The target is a bacterial CARDB domain-containing protein.

Target sequence: MSATIVFDEQVTFVTDPMNPCAGGDFTVFWQEKNVGEDASTDYQDIFDLDDEGSGDSQSLSCDPLVPGQSAMRSLTFNLPAGDYRMSLVINGSGPIDLGNVIVGECSTAVQQ

Starting nanobody sequence: EVQLVESGGGLVQAGGSLRLSCVASGITLSGRLLAWYRQPPGNERDWVATIVRDLTQYADSVKGRFTVSRDNAKNTLYLQMNSLEPEDTATYYCWDFRDDIWGQGTLVTVSS

Folding the sequences together gives this model.
């Protein structure tokens, strides 16, 4: 197996909205690329959000990538307030640390 | 002191099975992203499997033969290895992503 799919190191990671709040949906976006010599088969990504043992994980079924191809992926979460460490597990590559996202409270004072 | 300690390695004939254990002390494994890696003699360390919450992912070379699981009550990560092949010969390590903690490894030798 010589397909190798990695997180695309260009700045492709974002959340929408950029400042999520508790109980609201937010979507994480990332890019990944096949840097191997062969096309991949269908594969799975896992995205994990962890605040000291609480949080959520989801899997995403991914269409194959040919050598050199990049793709944008996304998943939508809804979480309570917290400071979540993000990790991405791409089939064929081990876990990757993506840093943290803060899910704040939906403050009425701020919504003015 | 935080430690991960692997056990269960040994010599086994091709086609056989082994179950590896990784017992944690000083940390609680529940909610953590955990992985198994292996280092064949004279080679680089390769990713084998990841477990996070209820999700698992496997390297293509072990898919269908190996199963990763966790027993939170025993604070232990497991790797069930079935249909072992000589190419599975390696030192197997467990790894905790959150704190970047590695065990000392357990040697598995698969003979023809």
């Amino acid at each position: 197996m010589s397909a190798t799919i990695v997180f695309d190191e260009q700045v492709t990671f974002v959340t929408d909205p950029m400042n999520p709040c508790a109980g609201g949906d937010f979507t994480v976006f990332w890019q990944e690329k096949n840097v191997g010599e062969d096309a991949s088969t269908d594969y799975q990504d896992i995205f994990d959000l962890d605040d000291e043992g609480s949080g959520d994980s989801q899997s995403l079924s991914c269409d194959p990538l040919v050598p050199g191809q990049s793709a944008m992926r996304s998943l939508t979460f809804n979480l309570p307030a917290g400071d979540y460490r993000m990790s991405l597990v791409i089939n064929g590559s081990g876990p990757i640390d993506l840093g943290n996202v803060i899910v704040g409270e939906c403050s009425t004072a701020v919504q003015q | 002191e935080v430690q991960l300690v692997e056990s269960g390695g040994g010599l086994v004939q091709a086609g056989g099975s082994l179950r590896l254990s990784c017992v944690a002390s000083g940390i609680t494994l529940s909610g953590r992203l955990l992985a198994w890696y292996r280092q064949p003699p004279g080679n680089e360390r390769d990713w084998v499997a990841t477990i996070v919450r209820d999700l698992t992912q496997y390297a293509d070379s072990v898919k269908g033969r190996f199963t990763v699981s966790r027993d939170n009550a025993k604070n232990t990560l497991y790797l069930q290895m079935n249909s072992l092949e000589p190419e599975d010969t390696a030192t197997y390590y467990c790894w905790d992503f959150r704190d970047d903690i590695w065990g000392q490894g357990t040697l598995v030798t698969v003979s023809s």

Every structure and effect described here is computed by a prediction model, and none is measured.

The first trial puts Leu33Phe into the binder's CDR1, and predicted binding falls. Leucine rests against target Pro95, whereas the phenylalanine variant cannot be placed reliably on the target. The ring may be too bulky here. The starting design remains the baseline.

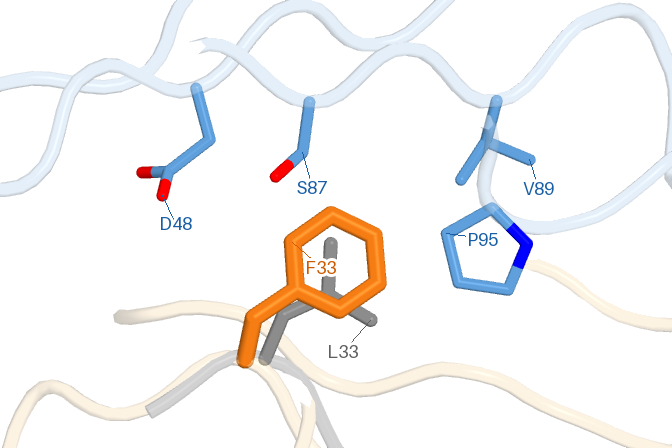
Leu33Phe, with the old side chain gray, the new one orange, and target Asp48, Ser87, Val89 and Pro95 blue. Throughout, dashed lines are the polar contacts of just the one model drawn; the text counts only contacts that most of the models share.

In summary, Tyr58Phe in CDR2 is predicted to be a neutral change. Either ring only grazes target Asn91, so the tyrosine hydroxyl seems to contribute little. The mutation is not kept.

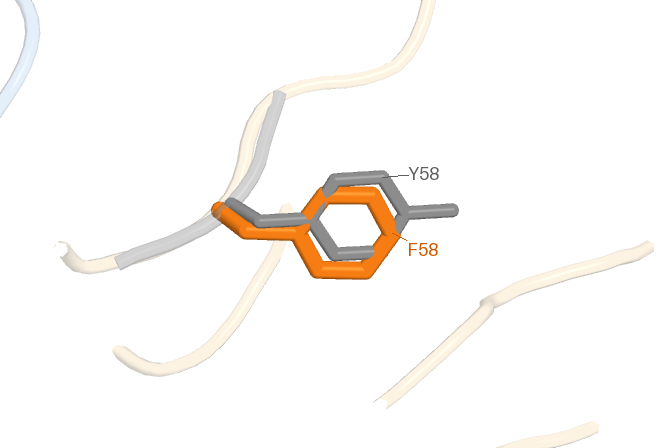
Tyr58Phe, with no target residue close enough to draw.

As for Leu33Val, modelled binding suffers. Leucine's contact with target Pro95 again gives way to an uncertain binding geometry. Since both a smaller and a larger hydrophobic residue lose ground, leucine's particular reach and shape probably matter.

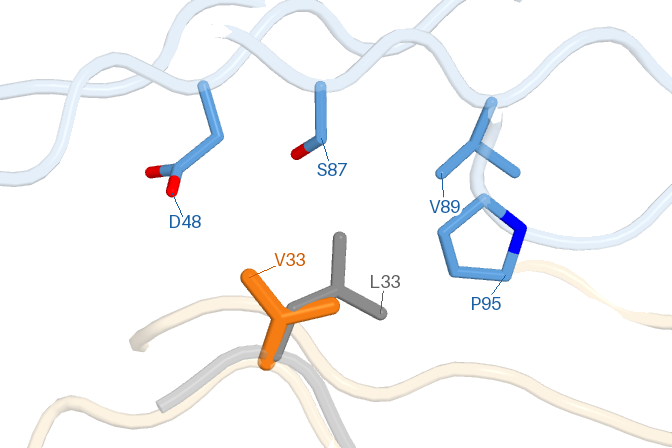
Leu33Val with target Asp48, Ser87, Val89 and Pro95.

With Tyr58His, affinity is expected to stay put. Histidine, like tyrosine, only brushes target Asn91, which suggests that this side chain is peripheral. The baseline keeps its tyrosine.

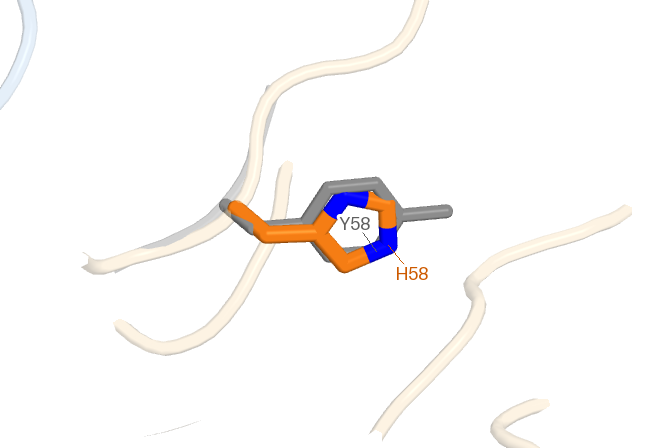
Tyr58His, with no target residue near enough to appear.

The bottom line on Thr50Ile with Tyr58Ser, both in CDR2, is essentially unaffected predicted binding. Isoleucine meets target Val89 as threonine does, and serine stays at the fringe of target Asn91. Binder Val52 gains target Ile46, but other contacts go, including a hydrogen bond from binder Asp60 to target Asn91. Gains and losses may cancel, and neither mutation is kept.

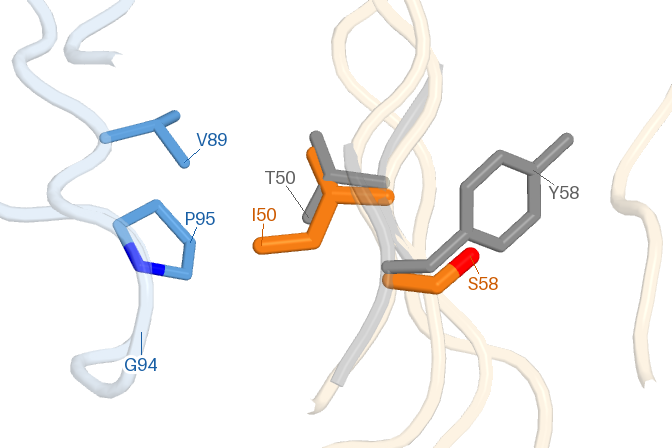
Thr50Ile and Tyr58Ser with target Val89, Gly94 and Pro95.

According to the prediction, the CDR2 variant Arg53Ser binds worse than the baseline. Arginine forms salt bridges with target Asp48 and Asp50, and hydrogen bonds to target Ser57 and the backbone of Leu49, Gly53 and Ser54. Serine is probably too short to span this patch, and no dependable complex emerges.

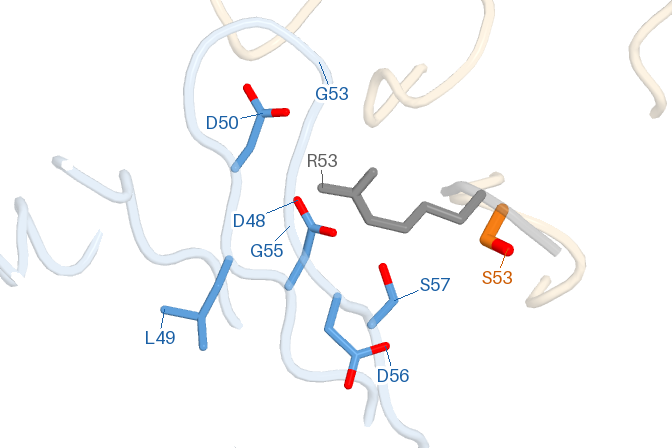
Arg53Ser with target Asp48, Leu49, Asp50, Gly53 and Ser57.

With Gly31Asn in place in CDR1, predicted binding rises. Glycine hardly reaches target Asp50 and Gly53, while asparagine lies against Gly53 and hydrogen bonds to its backbone. A small polar side chain plausibly suits this loop's exposed backbone. This variant becomes the baseline.

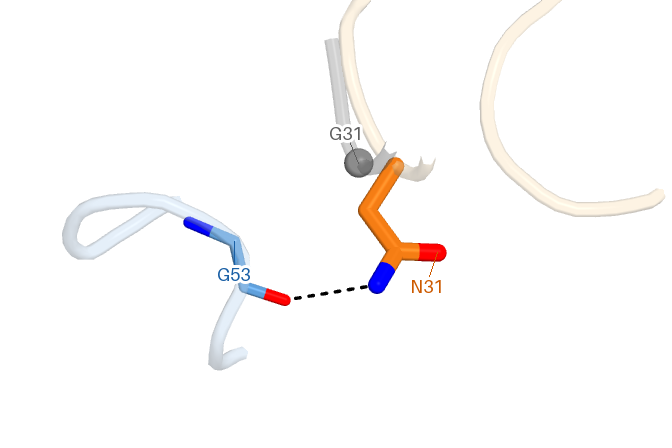
Gly31Asn with target Gly53.

Repeated on this baseline, Arg53Ser amounts to a large predicted setback. Arginine's salt bridges and hydrogen bonds are removed, and the binder's placement is again uncertain. Binder Asn31 apparently cannot compensate.

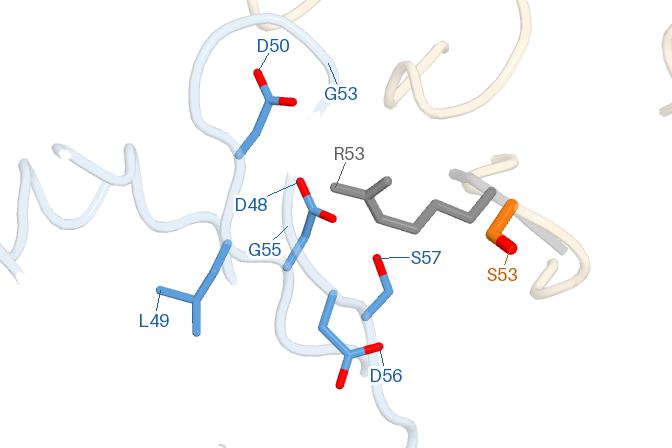
Arg53Ser with target Asp48, Asp50, Gly55, Asp56 and Ser57.

When Gln57Glu and Ala59Ile enter CDR2 together, modelled binding improves. Glutamine bonds to the backbone of target Gln44 and touches Val89, whereas glutamate hydrogen bonds to target Asn91, whose amide is a natural partner for a carboxylate. Binder position 59 makes no lasting contact either way. Binder Val52 and Leu55 also gain target Ser57 and Ser59, respectively. Neither mutation can be credited alone, and both join the baseline.

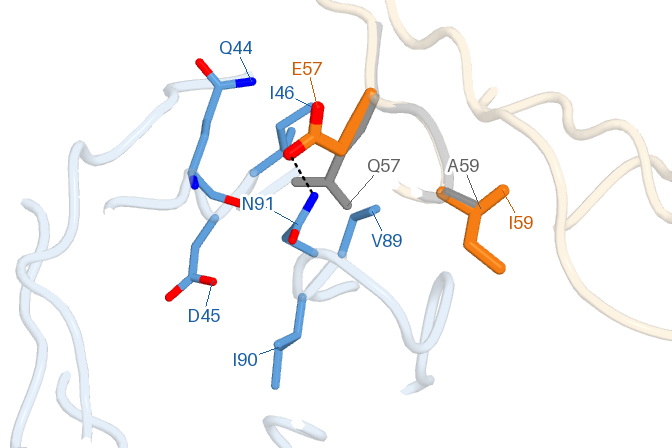
Gln57Glu and Ala59Ile with target Gln44, Ile46, Val89 and Asn91.

If Arg53Ser is made on the updated baseline, affinity is expected to decrease. Arginine here pairs with target Asp48 and bonds to the nearby backbone, while serine merely skims target Ser57. Binder Asn31 also loses its hydrogen bond to target Gly53, so arginine may help position its neighbors.

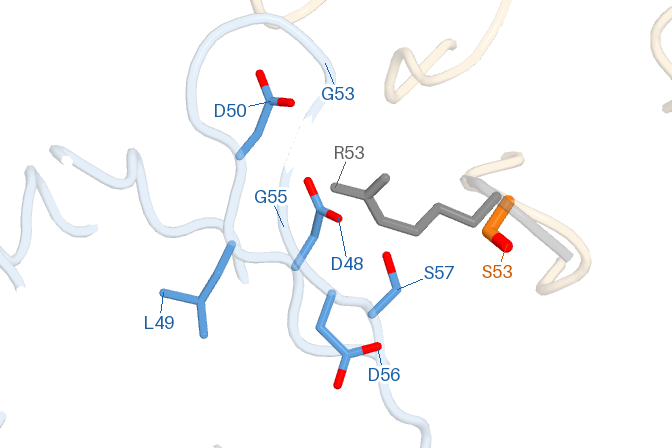
Arg53Ser with target Asp48, Leu49, Gly53 and Ser57.

The verdict on Glu57Arg with Tyr58Gly is much poorer predicted binding. Hydrogen bonds to target Asn91 from the binder's glutamate and Tyr58 backbone both disappear, and arginine instead engages target Gln44 and Ile46. Binder Val52 and Leu55 give up their target serine contacts. The charge reversal, glycine's flexibility or both could be responsible.

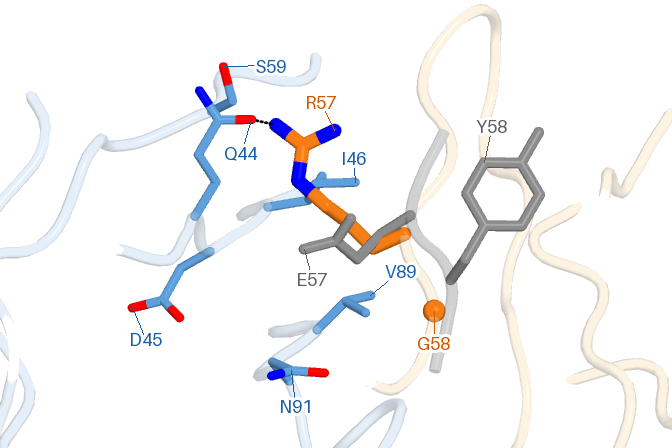
Glu57Arg and Tyr58Gly with target Gln44, Ile46, Ser59 and Asn91.

The prediction has Arg53Tyr binding worse than the baseline. Tyrosine still leans on target Asp56 and Ser57, but lacks arginine's hydrogen bonds and its salt bridge to target Asp48. Bulk alone seems no substitute for a long, positive hydrogen bond donor in this acidic patch.

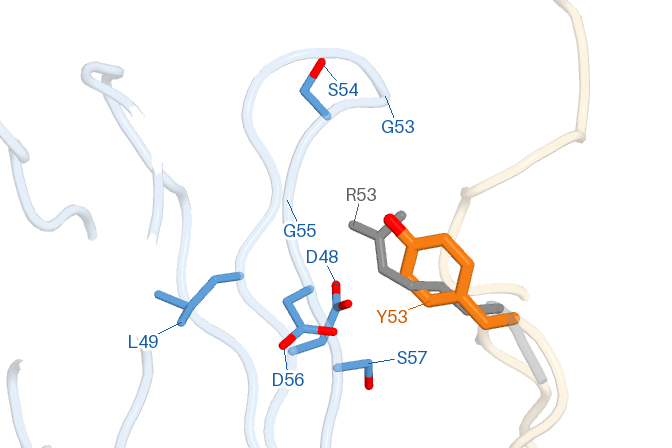
Arg53Tyr with target Asp48, Gly53, Asp56 and Ser57.

With Leu55Val in CDR2, predicted binding falls sharply. Leucine spans target Ile46, Ser57, Gln58 and Ser59, while valine retains only Ile46. Binder Val52 also loses target Ser57. The shorter side chain probably cannot bridge the two target strands.

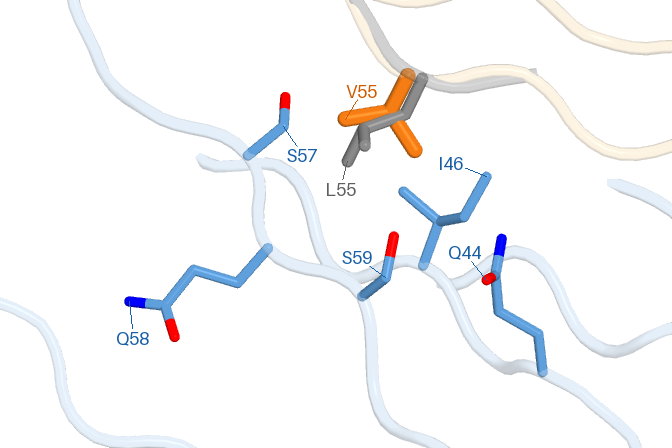
Leu55Val with target Ile46, Ser57, Gln58 and Ser59.

The reversion Asn31Gly comes out as a neutral change in the prediction. The hydrogen bond to target Gly53 vanishes, leaving a faint contact with target Asp50. That bond seems dispensable on this baseline, and the contacts do not explain why asparagine helps in the earlier trial. The baseline retains Asn31.

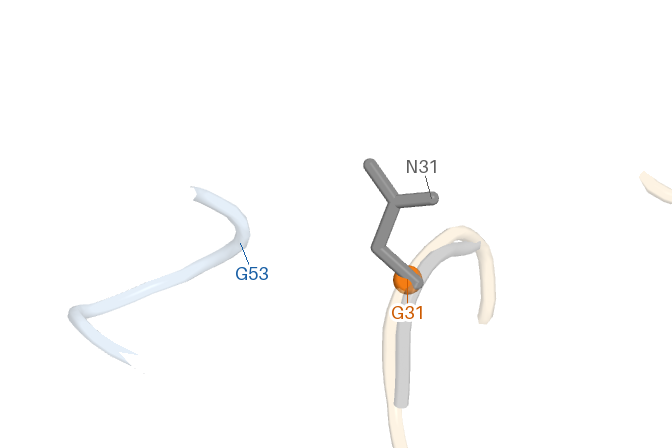
Asn31Gly with target Gly53.

In the case of Phe97Pro in CDR3, modelled binding suffers badly. Phenylalanine lies across target Arg85, Ser87 and Asp97, whereas proline reaches only target Pro95, and contacts from CDR1 and CDR2 also drop away. Proline covers less surface and restricts the backbone, and either could be costly.

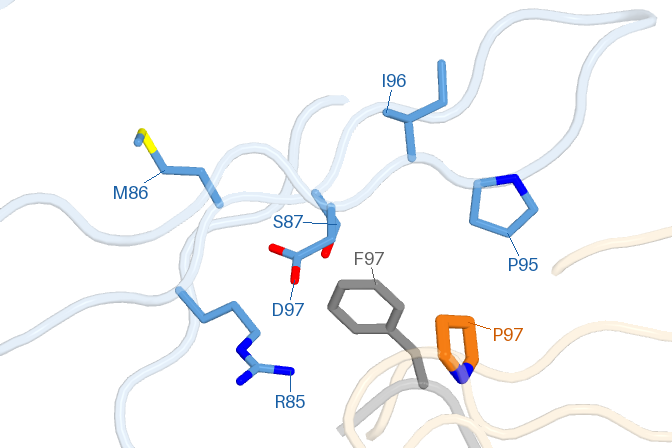
Phe97Pro with target Arg85, Ser87, Pro95 and Asp97.

Given Phe97Tyr, affinity is expected to decrease greatly. Both rings touch target Arg85, Ser87 and Asp97, so the contacts leave the loss unexplained. Even an added hydroxyl is not always a mild change.

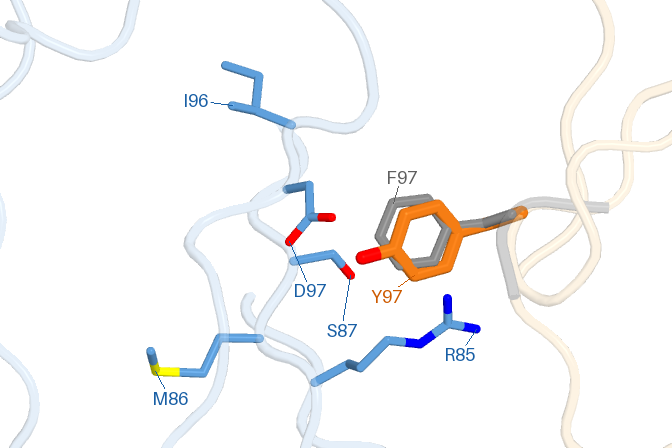
Phe97Tyr with target Arg85, Ser87 and Asp97.

The bottom line on Phe97Lys is improved predicted binding. Where phenylalanine offers only packing, lysine adds a hydrogen bond to target Ser87 and a salt bridge to target Asp97. These plausibly outweigh its closeness to the positive target Arg85. Binder Arg53 meanwhile loses its links to target Asp48 and Leu49 and bonds to the backbone of target Gly55. The mutation joins the baseline.

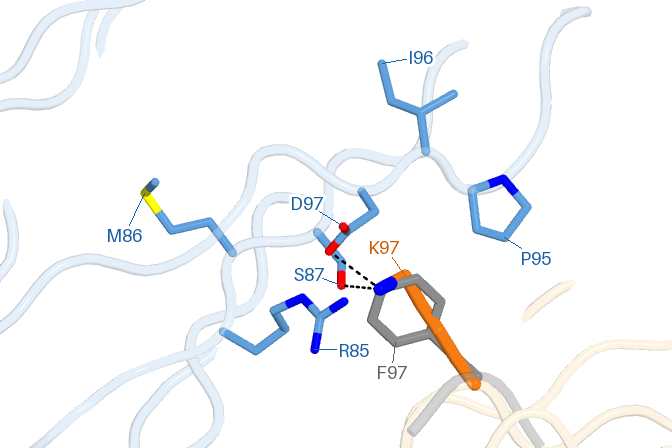
Phe97Lys with target Arg85, Ser87, Pro95 and Asp97.

According to the prediction, the CDR2 variant with Thr50Leu and Thr56Asn binds far worse than the baseline. Leucine keeps threonine's contact with target Val89 and adds Pro95, while binder position 56 retains its backbone hydrogen bond to target Gln44. Binder Trp47 loses target Val89, and binder Lys97 no longer nestles against target Asp97. Leucine may crowd its neighbors, but the two mutations cannot be separated. Neither is kept.

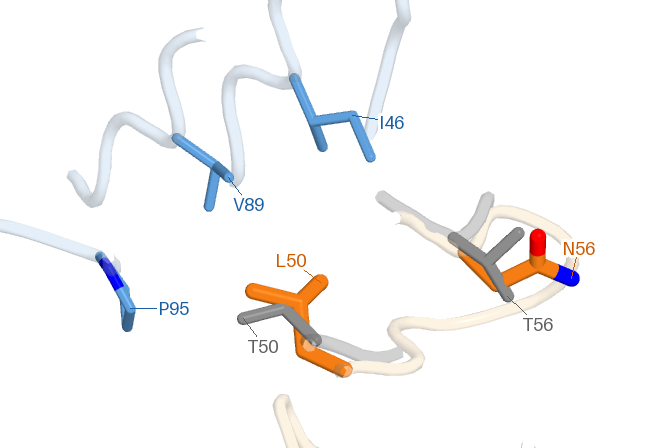
Thr50Leu and Thr56Asn with target Ile46, Val89 and Pro95.

The best design overall carries Gly31Asn, Gln57Glu, Ala59Ile and Phe97Lys. It is predicted to bind far better than the starting nanobody, and its interface is modelled with confidence.

Final sequence: EVQLVESGGGLVQAGGSLRLSCVASGITLSNRLLAWYRQPPGNERDWVATIVRDLTEYIDSVKGRFTVSRDNAKNTLYLQMNSLEPEDTATYYCWDKRDDIWGQGTLVTVSS

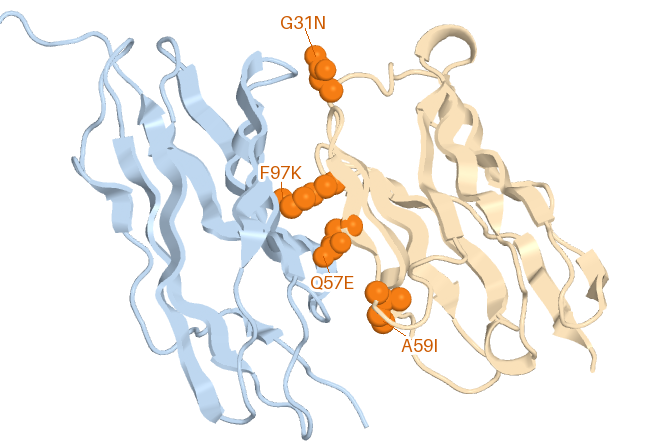
The whole final complex, with the target pale blue, the binder pale orange and side chains that differ from the start as orange spheres.

The predictions favor a binder that combines closely fitted hydrophobic contacts on the target's strands with long, positive side chains near its aspartates. Binder positions 33 and 55 prefer leucine, against target Pro95 and across target Ile46 and Ser57 to Ser59, respectively. Binder position 53 prefers arginine, and position 97 prefers a lysine that reaches target Ser87 and Asp97. Binder Trp47, Val52, Trp95 and Arg98 also line the interface, the last pairing with target Asp50, though no trial varies them.

Elsewhere on the binder, Glu57 is favored together with Ile59, the benefit of Asn31 depends on context, and position 58 tolerates other rings in the starting design. The predictions argue against valine at 33 or 55, phenylalanine at 33, serine or tyrosine at 53, and proline or tyrosine at 97, as well as the pairs Arg57 with Gly58 and Leu50 with Asn56.